Design review of a minibinder against Polynucleobacter DNA polymerase III subunit psi

Target sequence: MNTLSNSNSALLKEMGISEWVAKDSAQAPQIEEPTPVSSQAKPRGIWWFFGIKPKGDAEILFQNLIRVLGLDSKEWLWCEPANKAKLARPDEALPVISIAFGGQAVQAMTGERDPLEELRDTILELNREGLEEIPLVPSFTLEHFIARPQDKRLLWQDLLLAKSVLHSL

Starting binder: MRRRLKKLGKRFIEESEEYIRELFAKKPLSLYEQYKIVREFKKLYRRALKREGVPLDEEEERRVMRYLRKLMKELARENQ

Folding the sequences together gives this model.
């Protein structure tokens, strides 16, 4: 049974919208995207998230993003920009995609000083010796999406771009 | 030395712009393809600096690449 064709879009909306609906508890929706291939055929990759460590509702939003992306604890890390010197390539030579949340994080990780609104929908590179080929997708802070729930579709666009880039690596 | 850096950047932009316009005339380019093109231009820019004996200035490099990225975004919108 095809559960509500276009399931990917509906599930992503459910997970994001349910968390922000005023009357509803922050129930994390499931990823509805059917995976017709086995989980072992899923492209492997590592997600690096840059920004100020999320707290409160922003942390909940982040955990929902992890769930929607289907990432287990070994497939992602959070790194505050002040610690970028400690980053190292994964041992298995896995491809890496990164997302920076907020203009300060983007500037710290890439050196780009343009307003974030001009940088979104652009794939940048890390400005870190030895890691320059790792792509970076700029996005607003998680707190931005908490304060302006109408912008959450932009967050999903940024995540989908990052996922598409990872698949092409 | 700063005048040489700026002159080389301007020339690099002009030559790269010609190539970019030819690419977009053939087909629309995805964001990922635009990203790959910028990576190749970055390599070419660094080779040009080395050939001309001009030291790398990372801020100027970012300015040049930013110009090329913005050009490609504008061309992508015109082809919509």
């Amino acid at each position: 049974m095809n559960t509500l064709s276009n399931s990917n879009s509906a599930l992503l909306k459910e997970m994001g919208i349910s968390e922000w609906v005023a009357k509803d508890s922050a129930q994390a929706p499931q990823i509805e995207e059917p995976t017709p291939v086995s989980s072992q055929a899923k492209p492997r990759g590592i997600w690096w998230f840059f920004g100020i460590k999320p707290k409160g509702d922003a942390e909940i939003l982040f955990q929902n993003l992890i769930r929607v992306l289907g990432l287990d604890s070994k497939e992602w890390l959070w790194c505050e920009p002040a610690n970028k010197a400690k980053l190292a390539r994964p041992d298995e030579a896995l491809p890496v995609i990164s997302i920076a949340f907020g203009g300060q994080a983007v500037q710290a990780m890439t050196g780009e000083r343009d307003p974030l609104e001009e940088l979104r929908d652009t794939i940048l590179e890390l400005n870190r010796e030895g890691l320059e080929e790792i792509p970076l997708v700029p996005s607003f802070t998680l707190e931005h999406f908490i304060a302006r729930p109408q912008d959450k579709r932009l967050l999903w666009q940024d995540l989908l771009l990052a996922k598409s880039v990872l698949h092409s690596l | 030395m700063r005048r040489r850096l700026k002159k080389l950047g301007k020339r690099f932009i002009e030559e790269s712009e010609e190539y970019i316009r030819e690419l977009f005339a053939k087909k629309p380019l995805s964001l990922y393809e635009q990203y790959k093109i910028v990576r190749e231009f970055k390599k070419l820019y660094r080779r040009a600096l080395k050939r001309e004996g001009v030291p790398l200035d990372e801020e100027e490099e970012r300015r040049v690449m930013r110009y090329l990225r913005k050009l490609m975004k504008e061309l992508a919108r015109e082809n919509q």

The structures and binding effects described here are model predictions, and experiments might show something different.

Round 1. Arg39 to Lys, Arg62 to Glu and Arg69 to Phe were together predicted to bind far worse than the starting design. Binder Arg39 had formed a salt bridge with target Glu125, Arg62 had rested on target Gly111, and Arg69 had paired with target Glu112 while lying against target Leu124. The variant could not be placed reliably. Losing positive charge opposite an acidic surface was a plausible cause, though no single substitution could be blamed.

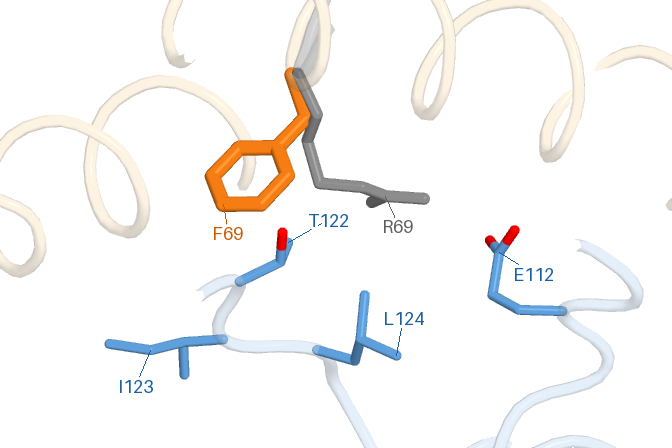
Arg69 to Phe is overlaid on the earlier pose near target Glu112 and Leu124, with the old side chain gray, the new one orange and target residues blue. Dashes in these pictures mark polar contacts in a single prediction; the description keeps to bonds found in a majority of the models.

Round 2. The binder carrying Glu58 to Ala, Glu59 to Met and Arg69 to Lys fell far short of the best design so far in predicted binding. Neither glutamate, both on helix 3, had offered much contact. Lys69 hydrogen-bonded to the backbone of target Ile123 instead of pairing with target Glu112. The binder shifted, and its Arg39 lost the bridge to target Glu125. Positive charge alone may therefore be insufficient at position 69, where arginine offers longer reach and a broader charged group.

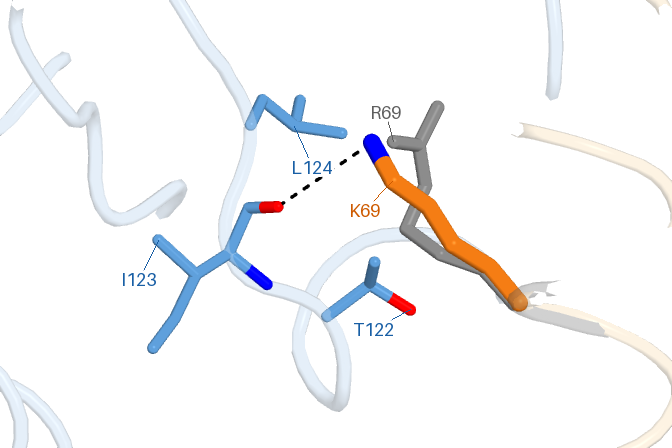
Arg69 to Lys is shown near target Thr122, Ile123 and Leu124, with the old binder overlaid on the new pose.

Round 3. With Tyr32 to Trp, Arg39 to Asp and Glu58 to Tyr, the binder was expected to hold the target far less well than the best design so far. No dependable pose emerged. Tyr32, on helix 2, had sat against target Val165 and Ser168, where tryptophan may have been too bulky. Asp39 also put a negative charge where arginine had attracted target Glu125.

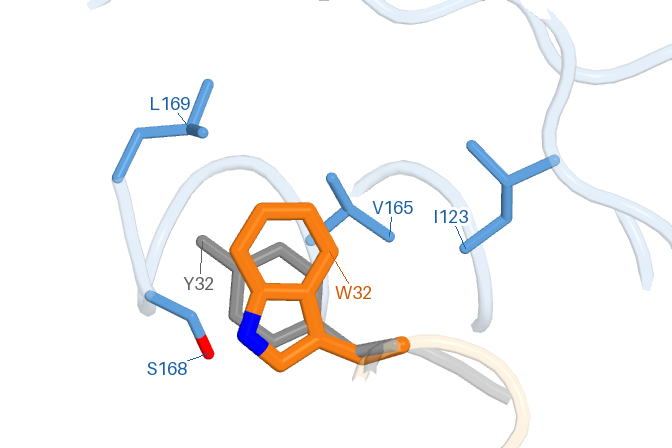
Tyr32 to Trp is overlaid on the earlier pose beside target Val165, Ser168 and Leu169.

Round 4. Per the model, Lys42 to Phe, Glu58 to Ser and Arg66 to Met probably lowered affinity sharply from the best design so far. Lys42 had paired with target Glu125, and Arg66 with target Glu112. The variant's position was uncertain, but neither uncharged replacement could form a salt bridge. This round did not separate the two losses.

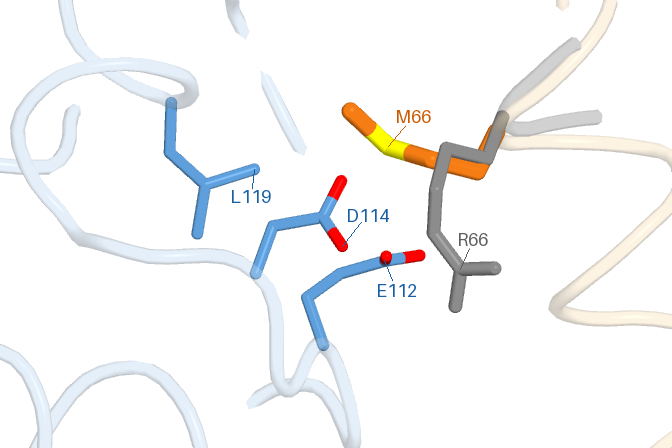
Arg66 to Met is overlaid on the earlier pose near target Glu112, Asp114 and Leu119.

Round 5. The variant with Tyr35 to Ser, Glu58 to Gln and Lys70 to Arg was modelled as a much weaker binder than the best design so far. Tyr35 had covered target Ile123, Glu125 and Pro135 and hydrogen-bonded to the backbone of target Glu133. Of these, the small serine reached only Ile123. In the shifted pose, Arg70 kept the bridge to target Asp114 and added one to target Glu118, apparently too little to offset the missing ring.

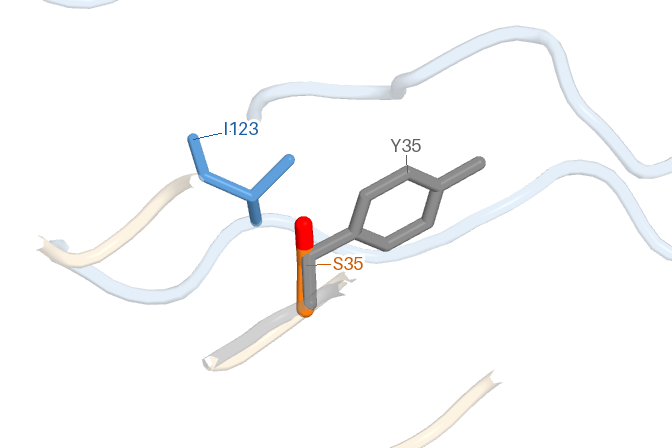
Tyr35 to Ser is shown beside target Ile123, with the old binder overlaid on the new pose.

Round 6. For Glu58 to Asp, Glu59 to Asn and Arg66 to Glu, the prediction was worse binding than the best design so far. Asp58 and Asn59 made no lasting contact. Glu66 replaced a salt bridge with a negative charge near target Glu112 and Asp114, and the binder moved so that its Arg62 approached target Arg113. Repulsion at both places likely contributed.

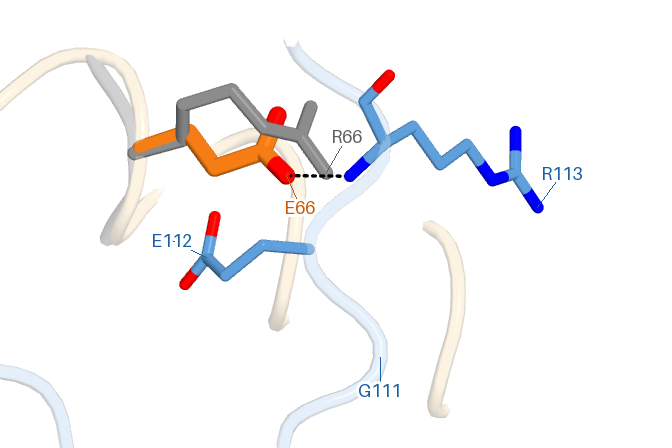
Arg66 to Glu is shown near target Gly111, Glu112 and Arg113, with the old binder overlaid on the new pose.

Round 7. The binder carrying Glu58 to Gln, Glu59 to Leu and Arg69 to Val was predicted to underperform the best design so far by a wide margin. It had no reliable pose. Because the two glutamates had hardly engaged the target, the likeliest cause was Val69, which is short and cannot form a salt bridge with target Glu112.

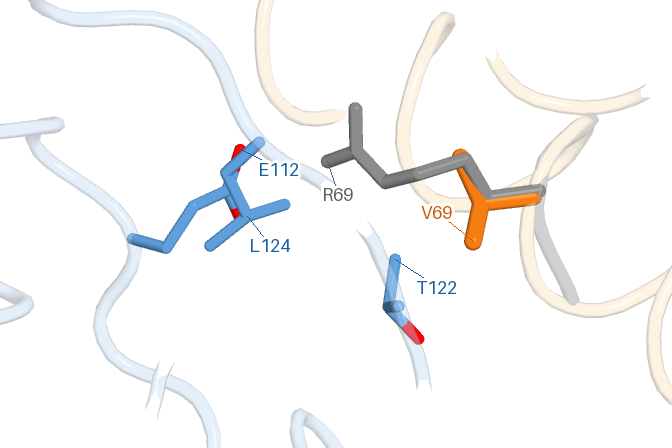
Arg69 to Val is overlaid on the earlier pose near target Glu112, Thr122 and Leu124.

Round 8. With Glu15 to Val, Glu22 to Arg and Arg66 to Ala, the binder was expected to stick to the target better than the best design so far. Neither glutamate, both on helix 1, had made a stable contact. In the new pose Val15 nestled against target Asn8, Leu11, Leu12 and Met15, while Arg22 only grazed target Leu12. Binder Phe12 also reached target Met15, and binder Tyr19 met target Trp20 and Val21. Engaging this largely hydrophobic patch seemingly outweighed the loss of Arg66's bridge to target Glu112. All three substitutions were carried forward.

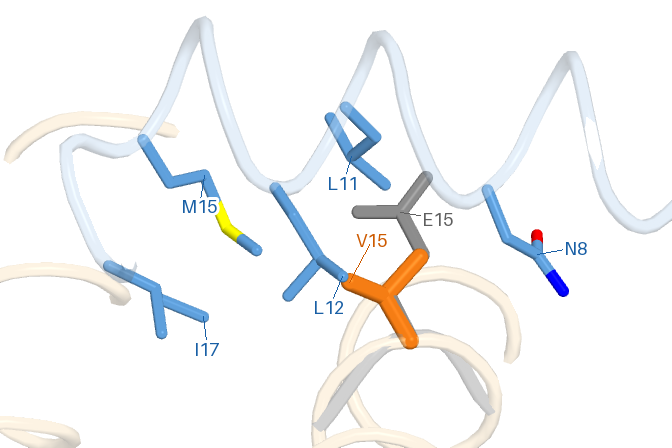
Glu15 to Val is shown among target Asn8, Leu11, Leu12 and Met15, with the old binder overlaid on the new pose.

Round 9. According to the model, Tyr19 to Met, Leu31 to Gln and Tyr35 to Phe probably raised affinity over the best design so far. Met19 lay against target Ile17, Ser18 and Val21, and binder Leu23 took over the contact with target Trp20. Gln31 kept leucine's contacts with target Asp121 and Leu161, adding a hydrogen bond to that aspartate and a contact with target Ile123. Phe35, lacking the hydroxyl, lost the bond to the backbone of target Glu133 but spread across target Ile123, Leu124, Glu125 and Pro135. Any of these changes could have helped, and all were kept.

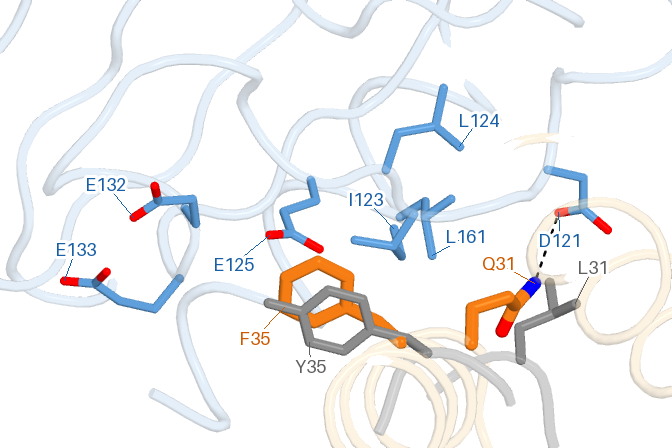
Tyr35 to Phe and Leu31 to Gln are shown with target Asp121, Ile123, Leu124, Glu125 and Leu161.

Round 10. The variant with Met19 to Tyr, Lys43 to Arg and Leu44 to Ala was about equal to the best design so far in predicted binding. Tyr19 only brushed target Ser18, Ala44 lost leucine's contact with target Ile17, and position 43 stayed disengaged. As the pose moved, binder Val15 gained contacts with target Asn8 and Leu11, perhaps compensating. The substitutions were not kept.

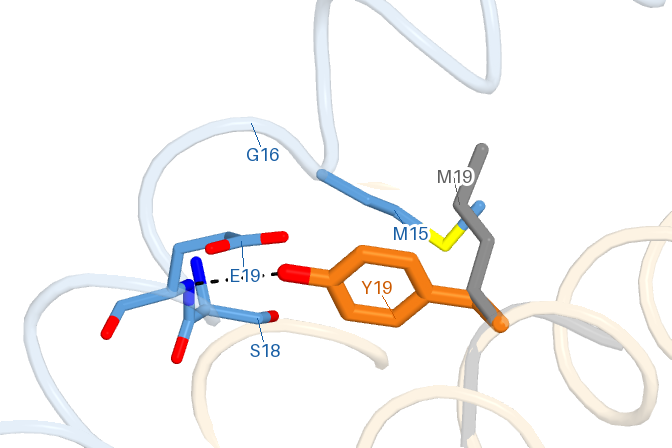
Met19 to Tyr is shown near target Met15, Gly16 and Ser18, with the old binder overlaid on the new pose.

Round 11. For Arg47 to Glu, Glu59 to Leu and Arg62 to Pro, computed binding was worse than for the best design so far. Glu59 had by now formed a salt bridge with target Arg113, and Arg62 had leaned on target Glu112 and Arg113. None of the replacements held a contact, and binder Arg51 lost its bridge to target Glu14. Proline may also have disturbed helix 3.

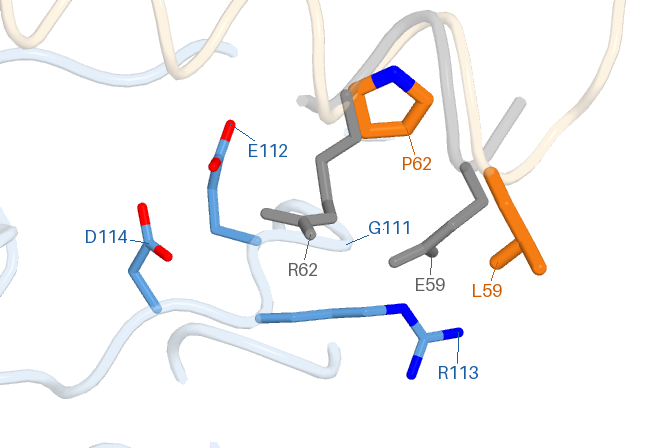
Arg62 to Pro and Glu59 to Leu are shown near target Gly111, Glu112, Arg113 and Asp114.

Round 12. The binder carrying Tyr32 to Ala, Glu40 to Leu and Glu52 to Thr was predicted to trail the best design so far by a large margin. Tyr32 had spanned target Val165, Ser168 and Leu169, of which alanine retained only Val165. Leu40 lost glutamate's contact with target Trp20, as did binder Leu23 in the shifted pose. Glu52 had been marginal, so thinner packing at the other two sites was the likelier cause.

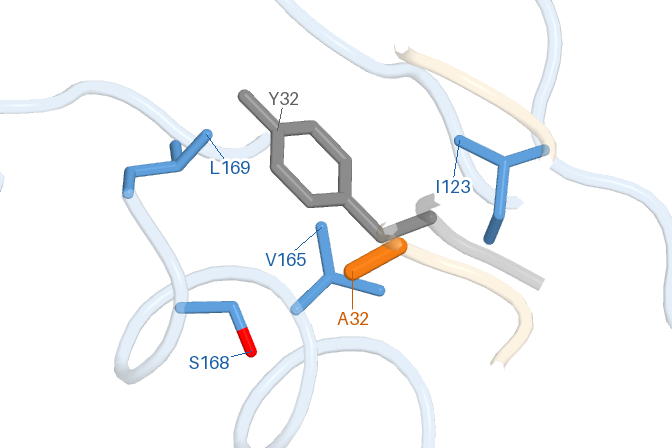
Tyr32 to Ala is shown with target Ile123, Val165, Ser168 and Leu169.

Round 13. With Gln31 to Leu, Tyr32 to Phe and Arg39 to Met, the binder was expected to grip the target far less well than the best design so far. Leu31 and Phe32 kept the same neighbours, but the hydrogen bond to target Asp121 disappeared. Met39 touched target Glu125 and Glu133, yet lacked arginine's salt bridge and its bond to the backbone of target Glu132. The pose shifted, and a new bridge from binder Lys43 to target Glu133 did not rescue it. Packing alone seemed a poor replacement for these polar contacts.

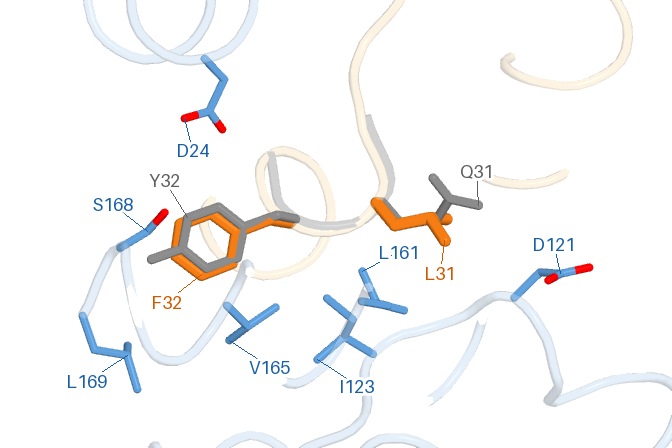
Tyr32 to Phe and Gln31 to Leu are shown near target Asp121, Leu161, Val165 and Ser168, with the old binder overlaid on the new pose.

Round 14. Per the model, Met19 to Arg, Glu33 to Met and Phe41 to Ile probably left affinity close to that of the best design so far. Arg19 traded methionine's contacts for packing against target Trp20 and a salt bridge with target Asp24. Met33 extended its contact from target Ile31 along the loop to target Pro34, while Ile41 kept target Trp20 but lost target Ile17. Gains and losses may have cancelled in the altered pose, and nothing was carried forward.

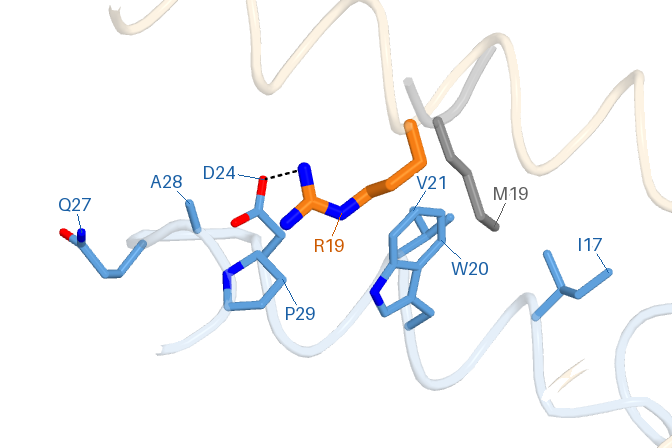
Met19 to Arg is shown with target Ile17, Trp20, Val21 and Asp24.

Round 15. The variant with Lys36 to Gln, Leu44 to Tyr and Arg62 to His was modelled as a weaker binder than the best design so far. Gln36 lost a faint contact with the loop around target Ile31. Tyr44 kept target Ile17 and added target Gly16, while His62 left target Arg113 and hydrogen-bonded to the backbone of target Gly111. The pose shifted, but the contacts did not clearly explain the decline.

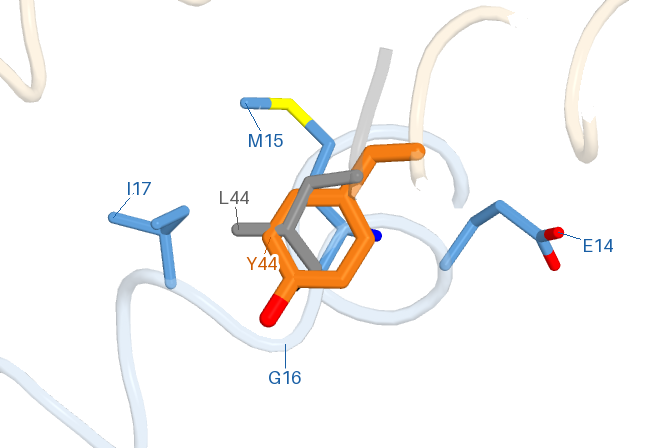
Leu44 to Tyr is shown with target Glu14, Met15, Gly16 and Ile17.

The best design overall came from round 9 and was predicted to bind far better than the start, with a confidently modelled interface. It carried Glu15 to Val, Tyr19 to Met, Glu22 to Arg, Leu31 to Gln, Tyr35 to Phe and Arg66 to Ala.

Final binder: MRRRLKKLGKRFIEVSEEMIRRLFAKKPLSQYEQFKIVREFKKLYRRALKREGVPLDEEEERRVMAYLRKLMKELARENQ

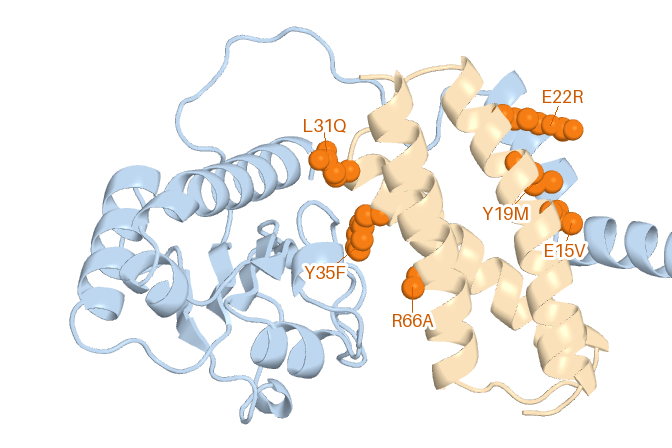
The whole final complex is shown with the target pale blue, the binder pale orange and side chains that differ from the start as orange spheres.

Because substitutions always came in groups, preferences at single positions remain inferences. The predictions favored hydrophobic side chains facing target Leu12, Met15, Ile17 and Trp20, supplied by binder Phe12, Val15, Leu23 and Phe41, while position 19 tolerated varied chemistry. On helix 2 they favored tyrosine at 32, an aromatic ring at 35, a hydrogen-bonding glutamine at 31, and Arg39 and Lys42 opposite target Glu125. On helix 3 they favored Arg69 against target Glu112, with Lys70 and Lys73 adding polar contacts nearby. Arg66 could be given up when helix 1 engaged. Predicted binding fell in variants that shrank the rings at 32 or 35, replaced Arg39, Lys42, Arg62 or Arg69, or set acidic side chains against the target's acidic loop, so those are the changes to avoid.